# Substitutions in a nanobody directed at a cyclophilin-like domain

The nanobody covered a surface of strands, loops and a short stretch of helix, where aromatic and aliphatic side chains lay among charged ones. This surface belonged to a cyclophilin TM1367-like domain-containing protein from the TACK group.

Target sequence: MKRLRVYTKATGFVEIELLYDRNPKTVNAVLRVLPIESMALRWGDEVYFEVPVYIEKENAQEIVEKGDVAYWDTGHCICIFFGPTPATMRDEIRAAEPVNVFGRVIGDPEVFRRVRSGDKIRLELVRS

Starting nanobody: EVQLVESGGGLVQAGGSLRLSCVASGITFSDIANAWYRQPPGNERDWVATIMKGYTDYADSVKGRFTVSRDNAKNTLYLQMNSLEPEDTATYYCWDFANKIWGQGTLVTVSS

All structures and binding changes described here were computed, not measured. Numbering is sequential along each chain and follows no antibody scheme.

Initially, the binder's CDR2 loop rested against target Trp43, Trp72 and Pro86, while CDR3 reached target Leu41, Glu50 and Cys77. Each design introduced substitutions into the parent sequence, meaning the best nanobody up to that point.

## 1. I32A/D57G

With I32A/D57G, modelled binding dropped sharply. Binder Ile32 had rested on target Thr74, and binder Asp57 had hydrogen-bonded to the backbone of target Gly44. Glycine cannot supply that side-chain bond, but no reliable pose emerged to show which loss mattered.

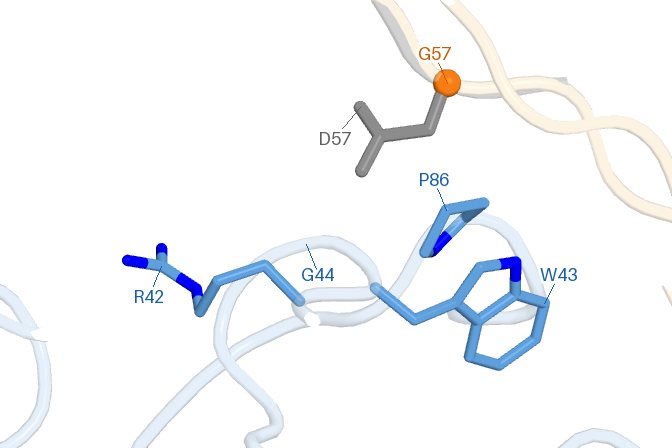
D57G overlaid on the parent pose near target Trp43, Gly44 and Pro86, with the old residue gray, the new orange and the target blue. The close-ups each come from a single predicted structure, whose polar contacts are dashed; the text counts only contacts that most of the models share.

## 2. Y55N/F97Y

For Y55N/F97Y, predicted binding was lower. Binder Tyr55 had covered target Trp43, Pro86 and Ala87, and binder Phe97 had met target Leu41, Gly75 and Cys77. The new pose was uncertain, but removing one ring or adding a hydroxyl to the other may have suited these largely nonpolar patches poorly.

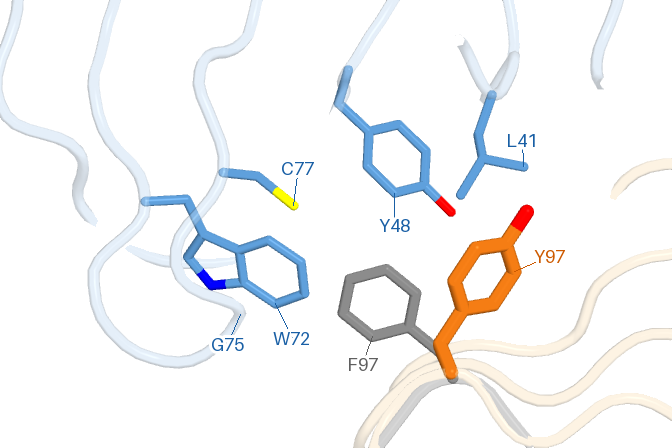
F97Y overlaid on the parent pose near target Leu41, Gly75 and Cys77.

## 3. M52I/D57E

M52I/D57E appeared favorable to binding in the model and became the parent sequence. As the pose shifted, binder Ile52 kept methionine's contact with target Trp43 and exchanged target Trp72 for Tyr48. Binder Glu57 only grazed the target, without aspartate's hydrogen bond, while binder Ala33 and Trp47 gained packing on target Trp72 and Leu41, respectively. The less flexible isoleucine may have seated CDR2 better, although its effect was not isolated.

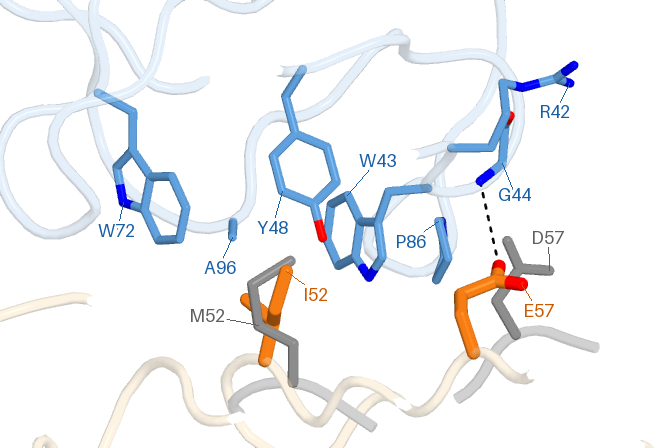
M52I/D57E beside target Trp43, Gly44, Tyr48 and Trp72.

## 4. K53R/E57D

When K53R/E57D was introduced, predicted binding weakened. Binder Arg53 kept lysine's hydrogen bond to the backbone of target Ala96 but lost its packing there. Binder Asp57 bonded to target Ser117, away from the residues glutamate had brushed. The broader arginine tip may have fitted less closely.

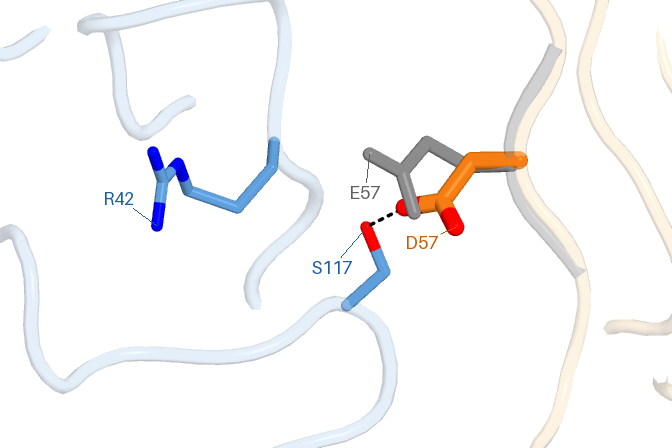
E57D near target Arg42 and Ser117, with the parent overlaid on the new pose.

## 5. E57D/A98T

With E57D/A98T, modelled binding held steady, and the parent sequence was retained. Binder Asp57 bonded to the backbone of target Gly44 and lay against target Trp43 and Pro86. However, the backbone bond from binder Ala98 to target His76 gave way to a glancing contact with target Thr74. Gains and losses possibly cancelled.

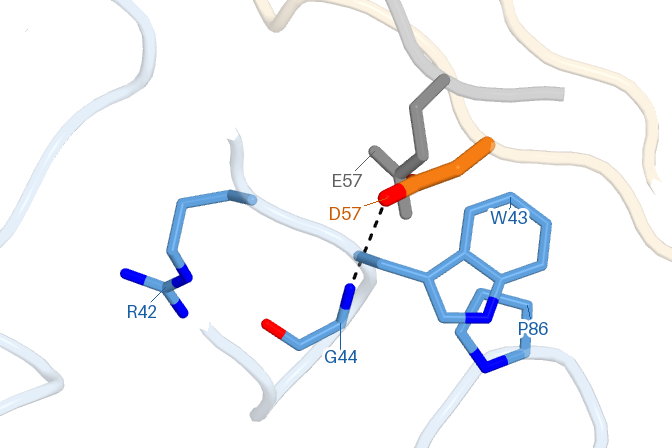
E57D beside target Trp43, Gly44 and Pro86.

## 6. A33G/T50Q

For A33G/T50Q, predicted binding was much lower, and the nanobody could not be placed with confidence. Glycine removed the methyl group that binder Ala33 had set against target Trp72. Binder Thr50 had just reached target Tyr48, where the longer glutamine may have caused crowding.

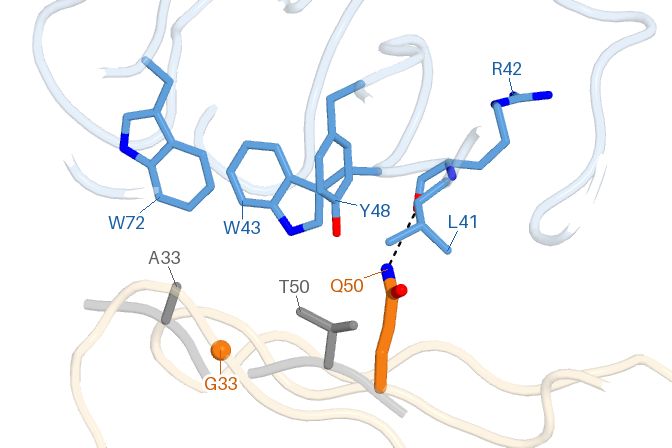
A33G/T50Q near target Trp43, Tyr48 and Trp72.

## 7. F97L

F97L appeared unfavorable to binding in the model. Binder Phe97 had spanned target Leu41, Tyr48, Glu50, Gly75 and Cys77, whereas leucine met target Trp72 and Cys77. The pose shifted, and binder Ala33 and Trp47 lost packing. In this parent sequence, the smaller side chain apparently could not replace the ring's coverage.

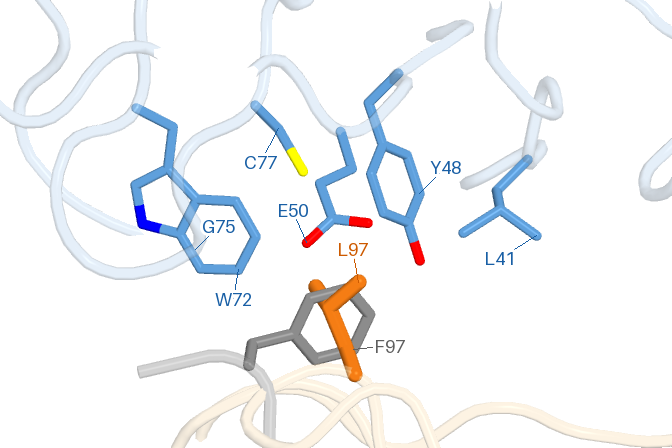
F97L among target Leu41, Tyr48, Trp72 and Cys77.

## 8. I32S

When I32S was introduced, predicted binding improved greatly, and this design became the parent sequence. Binder Ile32 had leaned on target Thr74, but serine made no persistent contact. Elsewhere, binder Thr50 gained packing on target Trp43 and a hydrogen bond to target Tyr48, and binder Ile52 reached target Trp72, although binder Lys53 loosened from target Ala96. A small polar residue in CDR1 may thus have let CDR2 settle against the aromatic surface.

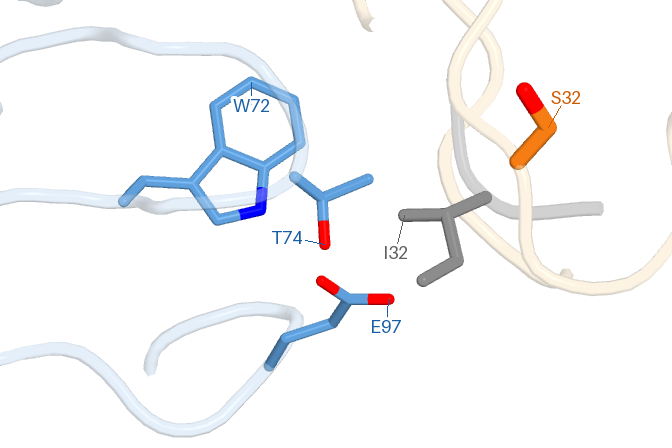
I32S near target Trp72, Thr74 and Glu97.

## 9. T56V/F97L

With T56V/F97L, modelled binding held steady, so neither substitution was kept. Binder residue 56 skimmed target Trp43 and Pro86 both before and after. Binder Leu97 only brushed the patch phenylalanine had covered, and binder Ala33 and Trp47 lost packing. The contacts did not explain why these losses were tolerated.

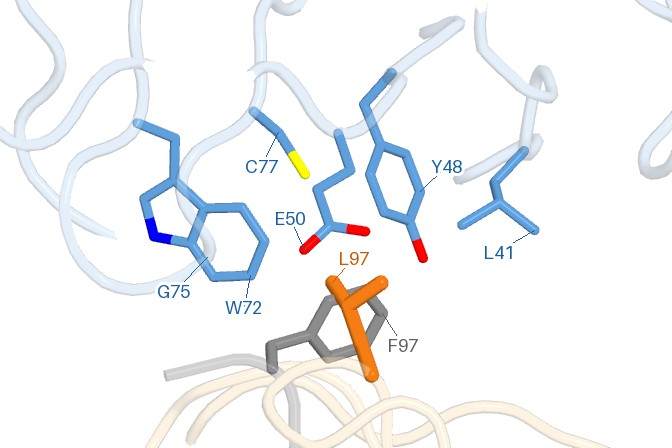
F97L near target Leu41, Tyr48, Gly75 and Cys77.

## 10. A33D/Y55L

For A33D/Y55L, predicted binding was far lower, with no dependable pose. Binder Ala33 had lain against target Trp72, where burying a carboxylate would probably be costly. Leucine also lacked the flat ring that binder Tyr55 had spread over target Trp43, Pro86, Ala87 and Ala96.

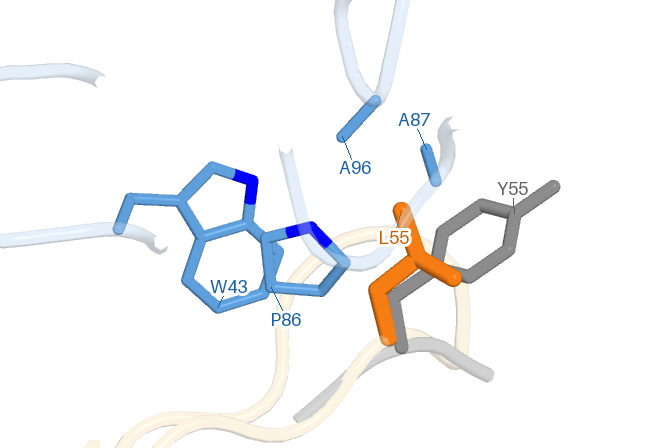
Y55L overlaid on the parent pose near target Trp43, Pro86, Ala87 and Ala96.

## 11. F97H/K100T

F97H/K100T appeared strongly unfavorable to binding in the model. Binder His97 retained contact with target Leu41 and Cys77 but lost target Tyr48 and Gly75. Binder Lys100 had formed a salt bridge with target Glu50, which the short, neutral threonine scarcely reached. Both the more polar ring and the lost charge pair plausibly contributed.

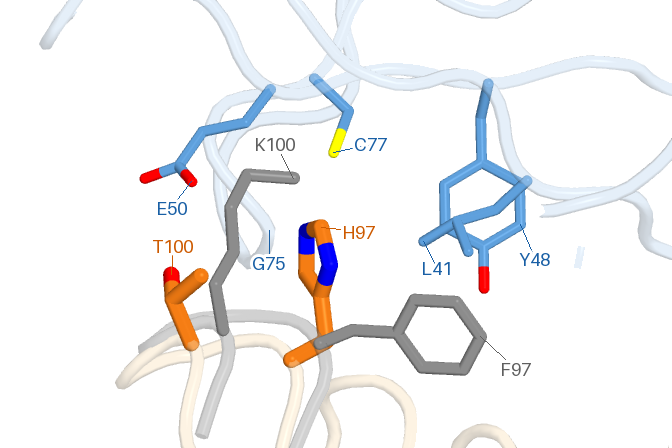
F97H/K100T near target Leu41, Glu50 and Cys77, with the parent overlaid on the new pose.

## 12. T50Q/K100R

When T50Q/K100R was introduced, predicted binding weakened severely, leaving the pose unresolved. Arginine preserved the charge of binder Lys100, though perhaps not its fit against target Tyr54 and His76. Glutamine may have been too long for the place binder Thr50 had occupied beside target Trp43 and Tyr48, consistent with design 6.

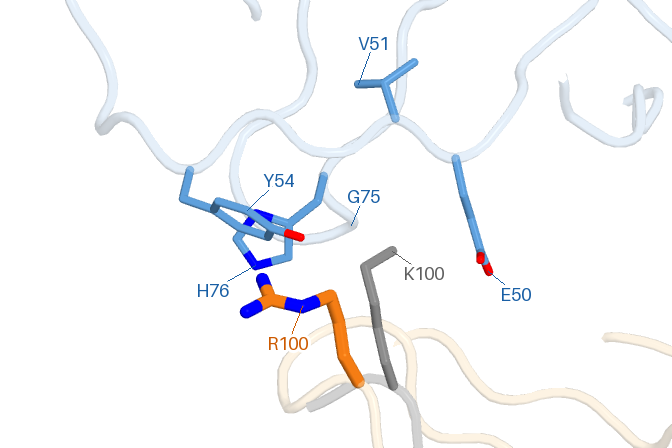
K100R near target Glu50, Tyr54 and His76.

## 13. K53V/Y55L

With K53V/Y55L, modelled binding dropped steeply, and no convincing pose was found. Binder Lys53 had only grazed target Ala96 and Glu97, whereas binder Tyr55 had packed broadly around target Trp43 and Pro86. Loss of the ring was therefore the likelier cause, though an unproven one.

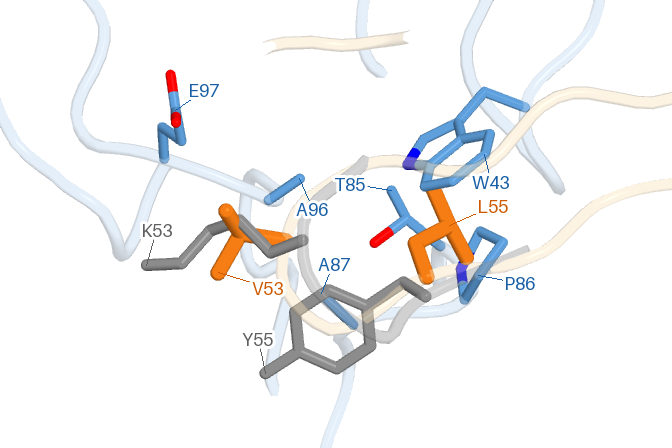
K53V/Y55L overlaid on the parent pose near target Trp43, Pro86, Ala96 and Glu97.

## 14. I52L/F97H

For I52L/F97H, predicted binding was much lower, and the new contacts could not be assigned. Binder Ile52 had fitted against target Trp43, Trp72 and Ala96. Moving its branch point may have disturbed that fit, while histidine again brought polarity to the patch around target Leu41.

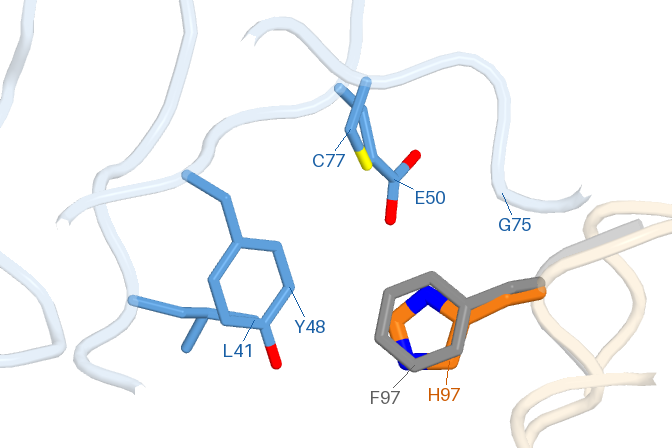
F97H overlaid on the parent pose near target Leu41, Tyr48 and Cys77.

## 15. T50V/I52W

T50V/I52W appeared highly unfavorable to binding in the model, which gave no reliable placement. Valine lacked the hydroxyl with which binder Thr50 had bonded to target Tyr48. Tryptophan was probably too large for the space binder Ile52 had filled beside target Trp43 and Trp72.

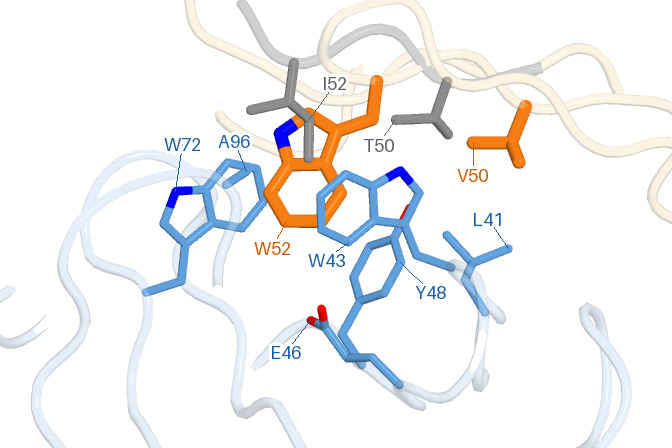
T50V/I52W near target Trp43, Tyr48 and Trp72.

## 16. E57Y/F97V

When E57Y/F97V was introduced, predicted binding weakened greatly. Binder Tyr57 lay on target Trp43, Pro86 and Ala87 but lacked the bond that glutamate by then made to the backbone of target Gly44. Binder Val97 reached only target Trp72 and Gly75. The pose shifted, bringing binder Tyr37 onto target Leu41, Arg42 and Tyr48, which evidently did not compensate.

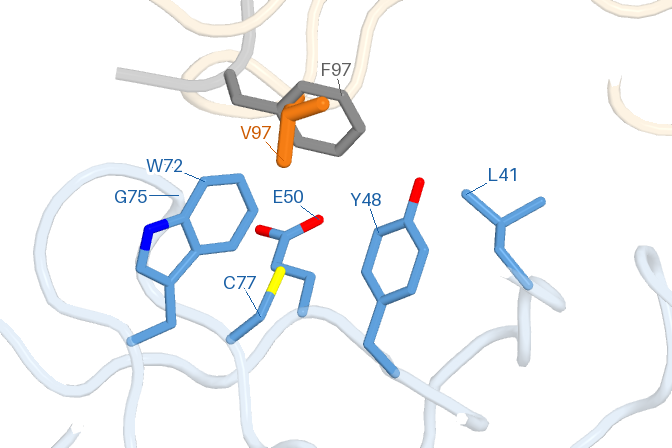
F97V among target Leu41, Tyr48, Trp72 and Gly75.

## 17. F97L/A98L

With F97L/A98L, modelled binding rose, and both substitutions were kept. Binder Leu97 met target Trp72 and Cys77, giving up phenylalanine's contacts with target Leu41, Tyr48 and Gly75. Binder Leu98 traded alanine's backbone bond to target His76 for packing on target Gly75, and binder Trp95 reached target Leu41. Since F97L had not helped in designs 7 or 9, Leu98 probably tipped the balance, perhaps by covering surface the ring had vacated.

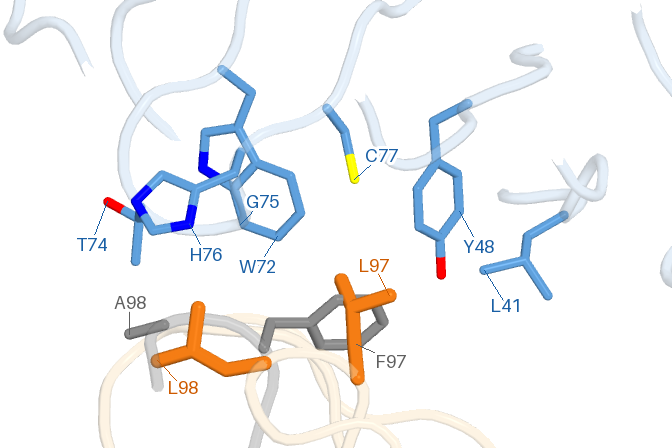
F97L/A98L beside target Leu41, Trp72, Gly75 and Cys77.

## What the predictions favored

The best design combined I32S/M52I/D57E/F97L/A98L. It had a confidently modelled interface and was predicted to bind far better than the starting nanobody.

Final sequence: EVQLVESGGGLVQAGGSLRLSCVASGITFSDSANAWYRQPPGNERDWVATIIKGYTEYADSVKGRFTVSRDNAKNTLYLQMNSLEPEDTATYYCWDLLNKIWGQGTLVTVSS

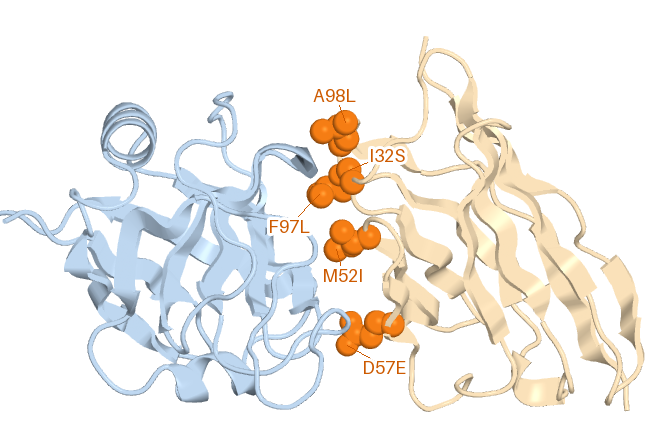
The final complex, with the target pale blue, the binder pale orange and side chains that differ from the start as orange spheres.

The predictions favored a CDR2 fitted around target Trp43: a compact threonine at binder position 50, isoleucine at 52, an aromatic ring at 55, and an acidic side chain at 57 able to bond to the backbone of target Gly44. These preferences were inferred from paired substitutions. The one isolated gain came from a small, polar serine at binder position 32.

In CDR3, the predictions favored nonpolar coverage of target Leu41, Trp72, Gly75 and Cys77, best supplied by binder Trp95, Leu97 and Leu98, with binder Lys100 pairing with target Glu50. They disfavored designs that lengthened binder residue 50, enlarged 52, removed the ring at 55, replaced Ala33 with glycine or aspartate, or put valine or a polar ring at 97.